# A nanobody against a cysteine-rich CPCC domain-containing protein

The target is a cysteine-rich CPCC domain-containing protein from a Magnetococcales bacterium.

Target sequence: MQATNNDKPRTHCLVCGFDFGQEVIREDDCPCCGFFMGYFWEDAGLEHIRIGRLHWIEKQKARWDSPAMQPAEWSVDKAWAQVRANVPKKFQ

Starting nanobody, numbered sequentially along the chain: QVQLVESGGGLVQPGGRLRLSCAASGFTSSYVIVQWYRQSPGTERELVAAILLRDGITDYGDSVKGRFTISRDNAKTTVYLEMNSLKPEDTATYYCSAFENRRYYWGRGTQVTVSS

Predicted complex (target, then binder):
């Protein structure tokens, strides 16, 4: 994850830290948190990322938008761990 | 059609308080973020505060944290900005904005002037 390094492509969701396994494009919807990546690109305010993350974790209990992709032992604690590991600190 | 109408702006002395209101209507989904931005002449717009209407989750700009509070009424048709400990640096046009269905909508703004 290197959303802050201009020499490297972004491969992770800025909201939840999901690893797309490839470069994120504006048209992607995150299968984990469900948010549209185009709005979190260059014009979305930090507040939209933070509010979206809290909504996902606190109100949706970090359920995946694509349930078939959700790991078997998933939890709110693991969701926070994913955020801390994969989301650049300036977007946390 | 989304409509946002601000009110409550005016002239207030430093250290004073003021409450802005944003009458918000026309939303078609349950996921709506309403926010206040402000802008002084010659500067870029600055986030003041934001609230997710459905569940009340909030975020604040660093310059107003601890002094301003965003809230909404029970019907979720009016969003408020309570401004306390006002400083001359808070002088600006305050805009109500909403984010719904991947789009921003903007009100016309209300002027707040903090001056002796």

All structures here are predicted, and every change in binding is a computational model's assessment of those structures rather than a measurement.

## Around the target's His48 and His55

The first mutant, Tyr104Phe in the nanobody's CDR3, is predicted to bind worse than the starting design. The tyrosine lies against target His48 and hydrogen bonds to it. Phenylalanine keeps the ring without the hydroxyl, so the lost bond may matter in this setting, but the mutant cannot be placed reliably enough to tell.

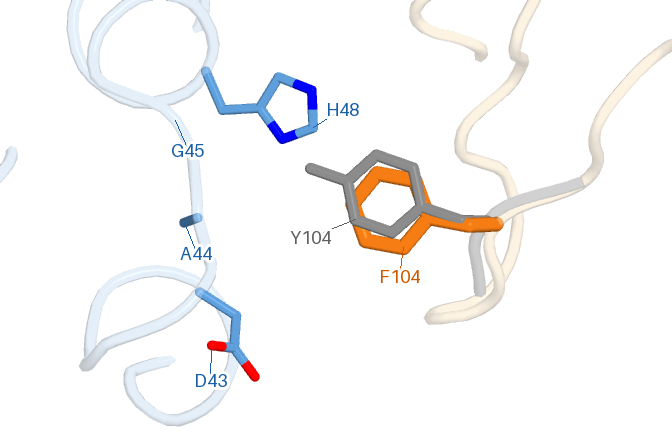
Tyr104Phe overlaid on the earlier pose near target Asp43, Ala44 and His48, with the old side chain gray, the new one orange and target residues blue. Here and below, any dashes link polar atoms that lie close in one sampled model; only those that persist from model to model count as bonds in the text.

Leu52Val, in CDR2, also gives a predicted loss. The leucine rests on Ile51 and His55 of the target helix. Valine is still hydrophobic but is shorter and branches nearer the backbone, so it may not reach both. Its position in the complex is uncertain.

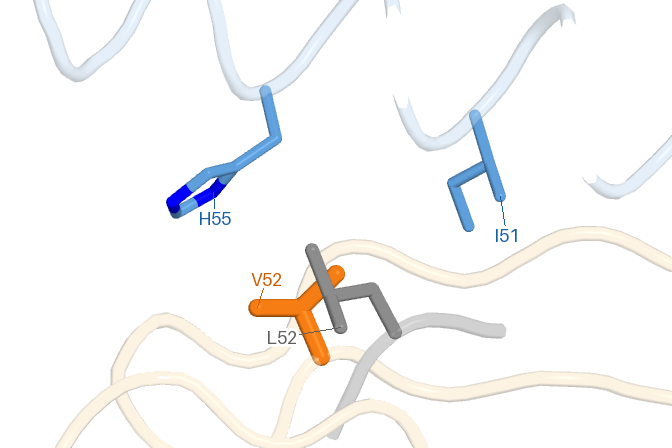
Leu52Val beside target Ile51 and His55.

Gln35Ala/Tyr104Leu, pairing replacements in CDR1 and CDR3, comes out ahead in the prediction and becomes the current lead. Both original side chains hydrogen bond to target His48, whereas Ala35 has no persistent contact and Leu104 only grazes the histidine. Those hydrogen bonds are therefore dispensable in this combination. The contacts do not explain the gain, and neither replacement can take the credit alone.

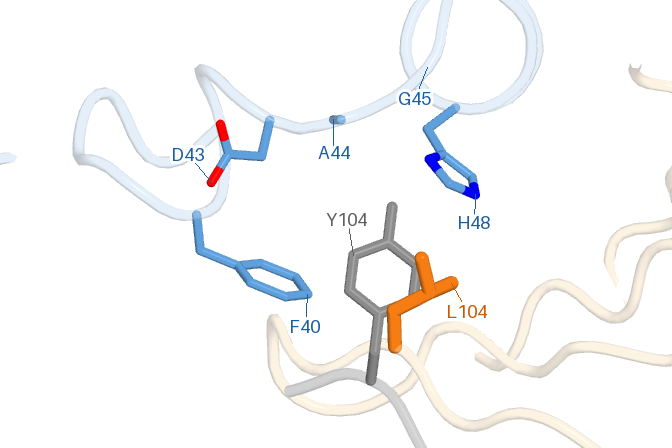
The Tyr104Leu replacement near target Phe40, Asp43, Ala44 and His48.

Tyr31Gln in CDR1 is predicted to be strongly deleterious. The tyrosine leans on target His55, and a flexible amide is probably a poor substitute for a broad aromatic face against the histidine ring. No dependable pose emerges for the mutant.

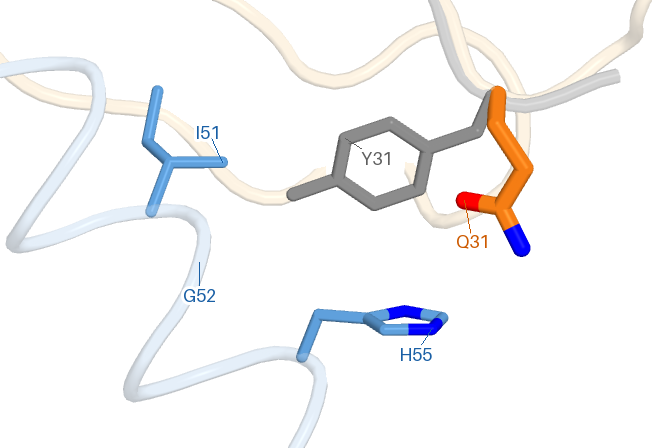
Tyr31Gln overlaid on the earlier pose, with target Ile51, Gly52 and His55.

With Ile57Glu in CDR2, predicted binding is greatly reduced. The isoleucine sits among Ile51, Leu54, His55 and Lys59 of the target. Although a glutamate might in principle pair with the lysine, it would bring charge onto a largely nonpolar patch. That is a likely cost, though the mutant's placement is unresolved.

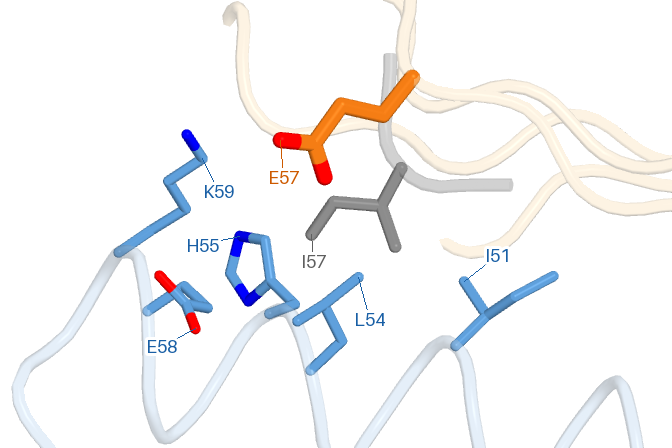
Ile57Glu among target Ile51, Leu54, His55, Glu58 and Lys59.

The more conservative Ile57Val is a large predicted loss too, again without a trustworthy pose. Valine keeps the branching and the nonpolar character and is just one carbon smaller. I infer that hydrophobicity alone is insufficient, and that the nanobody needs isoleucine's reach to cover this patch.

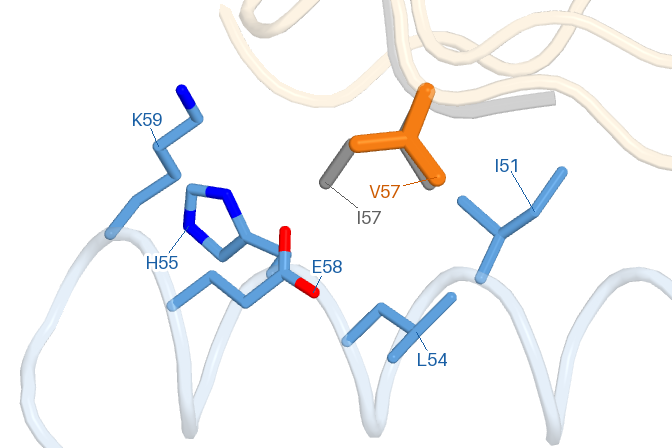
Ile57Val overlaid on the earlier pose, facing target Ile51, Leu54, His55, Glu58 and Lys59.

## The target's Asp43 loop and the adjoining helix

Arg102Gly in CDR3 is predicted to be beneficial, and this mutant takes over as the current lead. The arginine forms a salt bridge with target Asp29 and lies against target Phe36. Glycine gives these up and makes a backbone-to-backbone hydrogen bond with target Asp43. The nanobody's Phe99 now meets Asp43 too, and Leu104 gains a backbone hydrogen bond to it, while the nanobody's Asp59 loses contact with target Glu47. Removing the side chain seems to let CDR3 settle against the Asp43 loop.

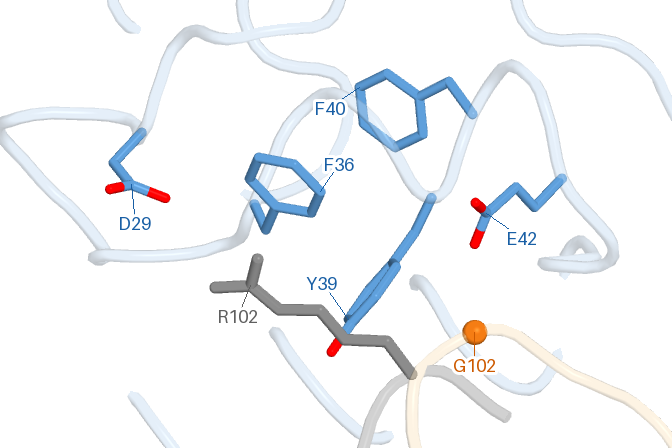
Arg102Gly with target Asp29, Phe36, Tyr39, Phe40 and Glu42.

Ile33Trp, in CDR1, comes out far behind in the prediction. The isoleucine fits against target His48 and Ile51, in the middle of the interface. The much larger indole probably has no room there, although the model offers no reliable arrangement in which to check for a clash.

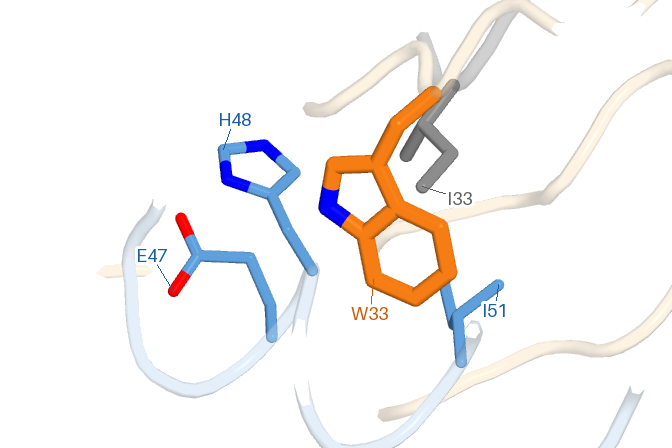
Ile33Trp overlaid on the earlier pose, next to target Glu47, His48 and Ile51.

Leu52Pro is predicted to bind much worse, and its docking is uncertain. Like valine, proline lacks the length with which the nanobody's leucine spans target Ile51 and His55. It also removes a backbone NH and restricts the chain, which could distort CDR2.

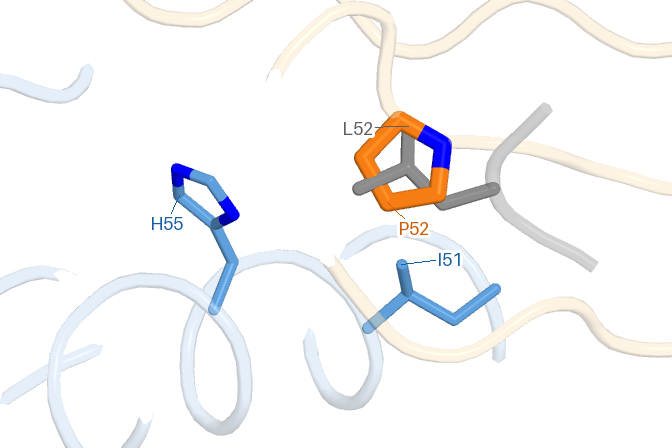
Leu52Pro alongside target Ile51 and His55.

For Arg54Gln, also in CDR2, the prediction is a large gain, making this the current lead. The arginine hydrogen bonds to target His55 in the starting design, but by this stage it has no stable partner. Glutamine merely brushes His55, while the nanobody's Tyr31 gains contact with target Tyr39. Shedding an unpaired positive charge near the target's His55 and Lys59 may help the nanobody seat, but the contact changes are modest for so large an effect.

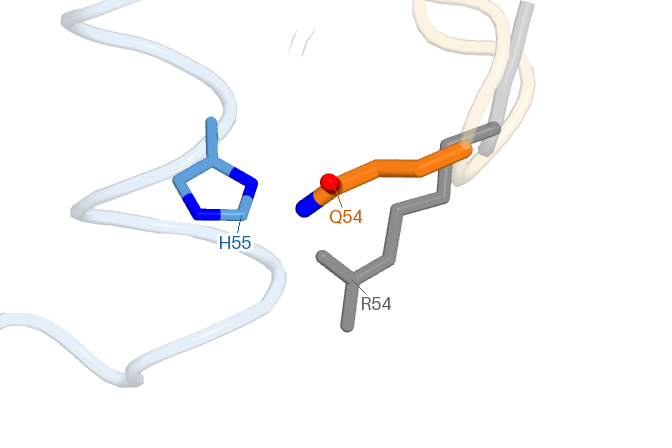
Arg54Gln next to target His55.

Ala50Tyr/Arg103Asn, in CDR2 and CDR3, brings a large predicted loss. Ala50 lightly touches target Glu47 and Ile51, and Arg103 has only a glancing contact with target Asp43. Tyrosine could crowd the helix, and asparagine removes a positive charge near an acidic residue. With no credible pose and both replacements made together, I cannot separate these possibilities.

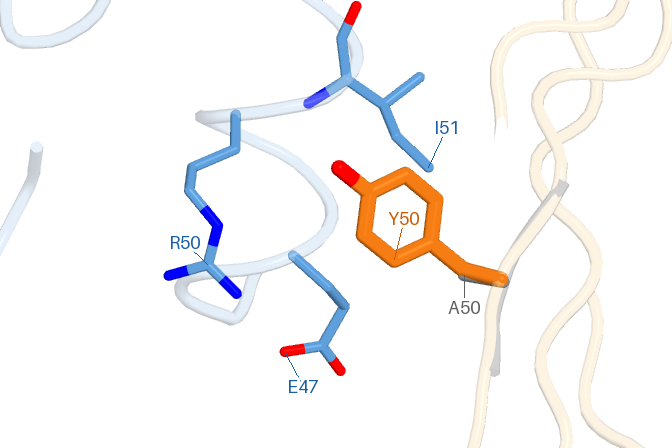
The Ala50Tyr replacement overlaid on the earlier pose, near target Glu47, Arg50 and Ile51.

## Near the target's Tyr39

Predicted binding is reduced for the CDR3 mutant Phe99Trp/Leu104Tyr. Phe99 contacts target Tyr39, Asp43, Ala44 and His48, and tryptophan keeps only Tyr39 and His48. Tyr104 restores the hydrogen bond to His48 but gives up leucine's packing and backbone hydrogen bond with Asp43. The nanobody's Asn101 gains a backbone hydrogen bond to target Tyr39, yet its Tyr31 loses that same partner and its framework Tyr37 loses packing against target Glu47. Together, the larger rings appear to draw CDR3 away from the Asp43 loop.

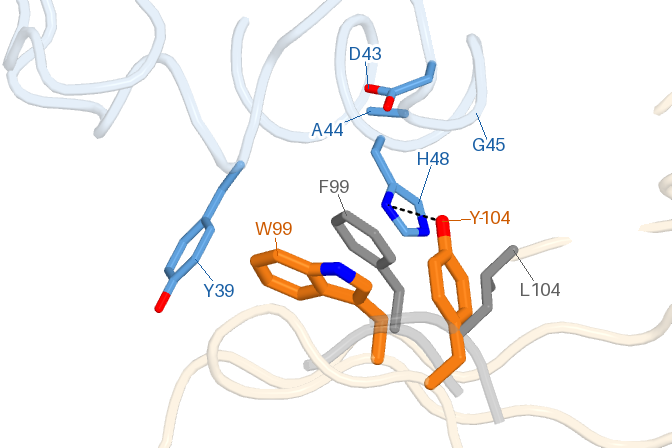
Phe99Trp/Leu104Tyr with target Tyr39, Asp43, Ala44, Gly45 and His48.

Tyr31Asn is predicted to bind far worse. In the current lead, this CDR1 tyrosine lies against target Phe35 and Tyr39 as well as His55. The mutant's pose is unclear, but as with glutamine, a small polar amide seems unable to stand in for a ring among these aromatic neighbors.

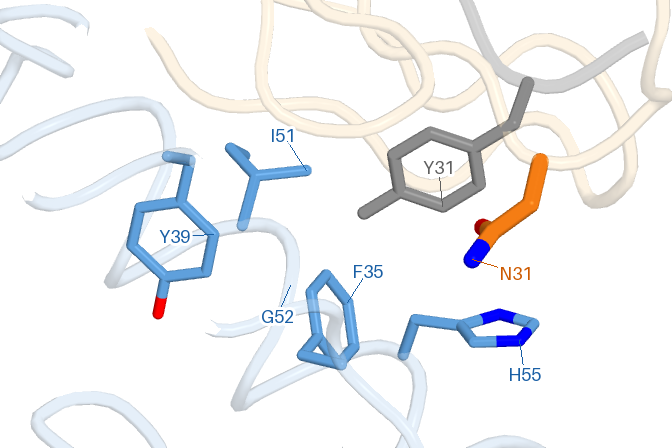
Tyr31Asn near target Phe35, Tyr39, Ile51, Gly52 and His55.

Gly102Asp in CDR3 comes out behind in the prediction. In the current lead, the glycine only skims target Tyr39 and Asp43. Aspartate reaches target Phe36, as arginine did, but the nanobody loses the backbone hydrogen bond from Leu104 to target Asp43 and the contact of Tyr31 with target Tyr39. A side chain here seems to shift the loop, and a negative charge may be an added burden near this acidic stretch of the target.

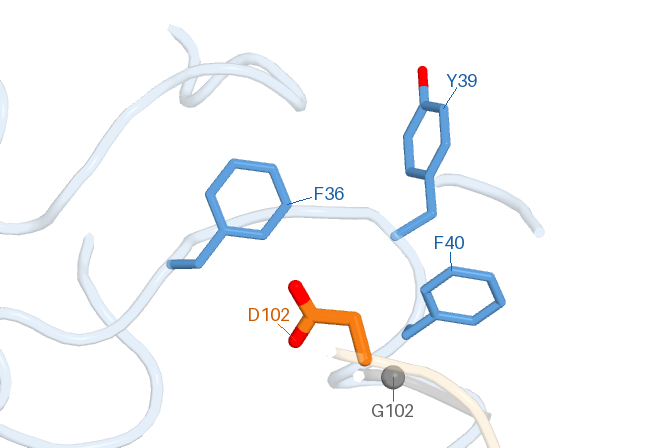
Gly102Asp beside target Phe36, Tyr39 and Phe40.

The neighboring replacement Asn101Gly is predicted to be essentially neutral. Asparagine and glycine both make only marginal contact with target Tyr39, so this side chain apparently contributes little. The current lead keeps Asn101.

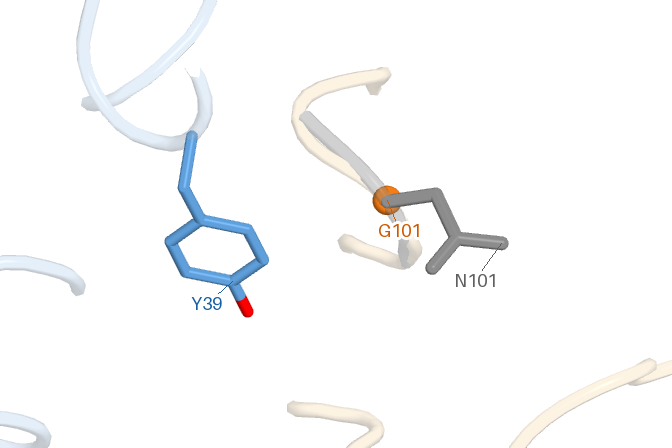
Asn101Gly near target Tyr39.

## The CDR2 and CDR3 contacts

Ile57Gln/Thr58Ser in CDR2 is predicted to be highly deleterious, and its binding mode is unresolved. Ile57 covers target Ile51, Leu54, His55 and Lys59, while Thr58 just reaches the edge of Ile51 and Leu54. Losing the isoleucine's nonpolar fit would agree with the glutamate and valine results, though the serine may contribute as well.

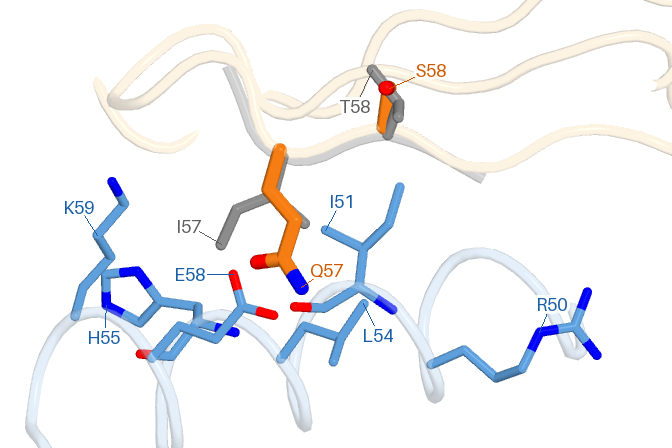
Ile57Gln/Thr58Ser overlaid on the earlier pose, with target Arg50, Ile51, Leu54, His55, Glu58 and Lys59.

Asp59Tyr, further along CDR2, gives a large predicted loss. The aspartate forms a salt bridge with target Arg50 and rests against target Ile51. Tyrosine cannot supply the charge and needs much more room. Either could account for the result, since the model does not settle on a position for this mutant.

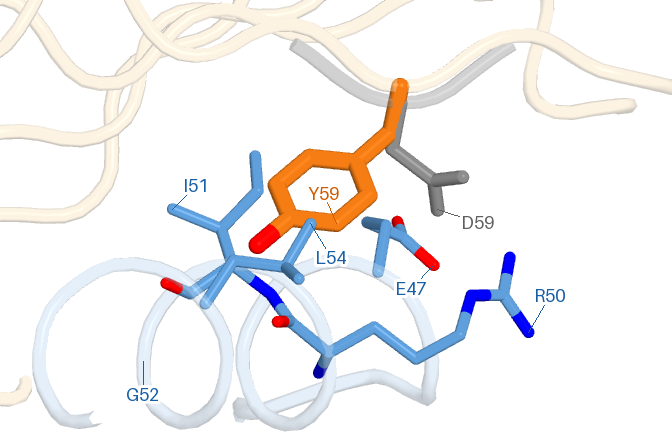
Asp59Tyr overlaid on the earlier pose, near target Glu47, Arg50, Ile51 and Leu54.

With Asp55Gly/Thr58Leu, both in CDR2, predicted binding falls sharply. The nanobody's Asp55 hydrogen bonds to the target's His55 and lies against its Lys59, where a negative charge should be welcome. Glycine removes that side chain and may loosen the turn, while leucine adds bulk where Thr58 hardly meets the target. The pose is unreliable, and the two effects cannot be told apart.

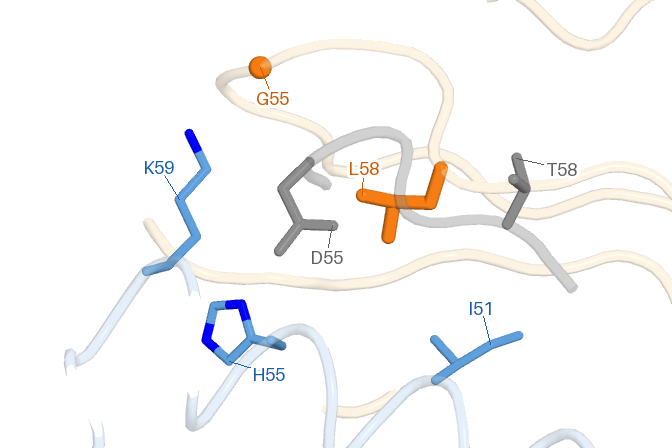
Asp55Gly/Thr58Leu with target Ile51, His55 and Lys59.

Gly102Leu in CDR3 is predicted to bind much worse. Leucine makes real contact with target Phe36 and Tyr39, which looks attractive beside glycine's faint touch. However, the nanobody's Phe99 loses target Asp43 and Ala44, and its Tyr31 loses target Tyr39. Arginine, aspartate and leucine at this position all reach Phe36 and all trail glycine in the predictions, suggesting that a side chain here props CDR3 away from better contacts.

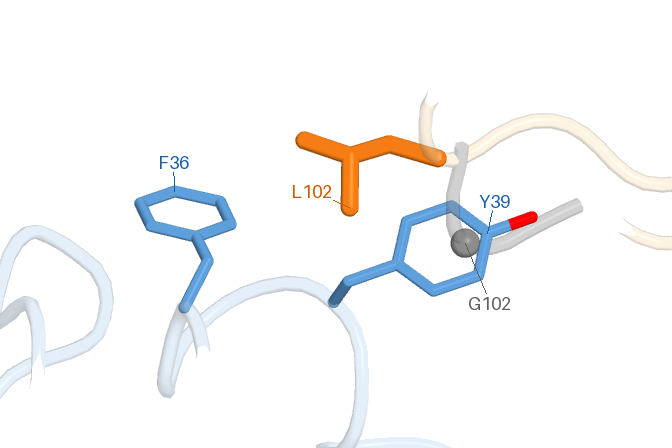
Gly102Leu against target Phe36 and Tyr39.

## What the target wants from a binder

The best design overall is Gln35Ala/Arg54Gln/Arg102Gly/Tyr104Leu. It is predicted to bind far better than the starting nanobody, and its interface is modelled with confidence.

Final sequence: QVQLVESGGGLVQPGGRLRLSCAASGFTSSYVIVAWYRQSPGTERELVAAILLQDGITDYGDSVKGRFTISRDNAKTTVYLEMNSLKPEDTATYYCSAFENGRLYWGRGTQVTVSS

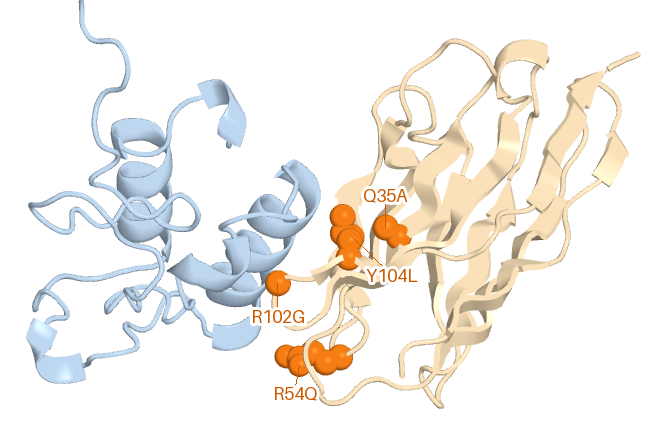
The whole final complex, with the target pale blue, the nanobody pale orange and the side chains that differ from the start as orange spheres.

The predictions favor closely fitted nonpolar side chains along the target helix from His48 to His55. The nanobody's Ile33, Leu52 and Ile57 provide them, converging on target Ile51, and its aromatic Tyr31 links target Phe35, Tyr39 and His55. Acidic residues suit the margins, with the nanobody's Asp59 paired to target Arg50 and its Asp55 beside target His55 and Lys59, although Asp55 is changed only alongside another replacement. Framework Tyr37 and Leu47 meet target Glu47 but are untested.

In CDR3, the predictions favor a close approach to the target's Asp43 loop, with glycine at 102, Phe99 against the loop and Leu104 hydrogen bonding through its backbone. In CDR2, neutral glutamine is preferred to arginine at 54.

On the nanobody, the changes to avoid are a small polar residue at 31, a bulky ring at 33, shorter side chains at 52 or 57, polar ones at 57, tyrosine in place of the charge at 59, and a side chain at 102. Against this target, a new contact is predicted to be of little use if it unseats the neighboring ones.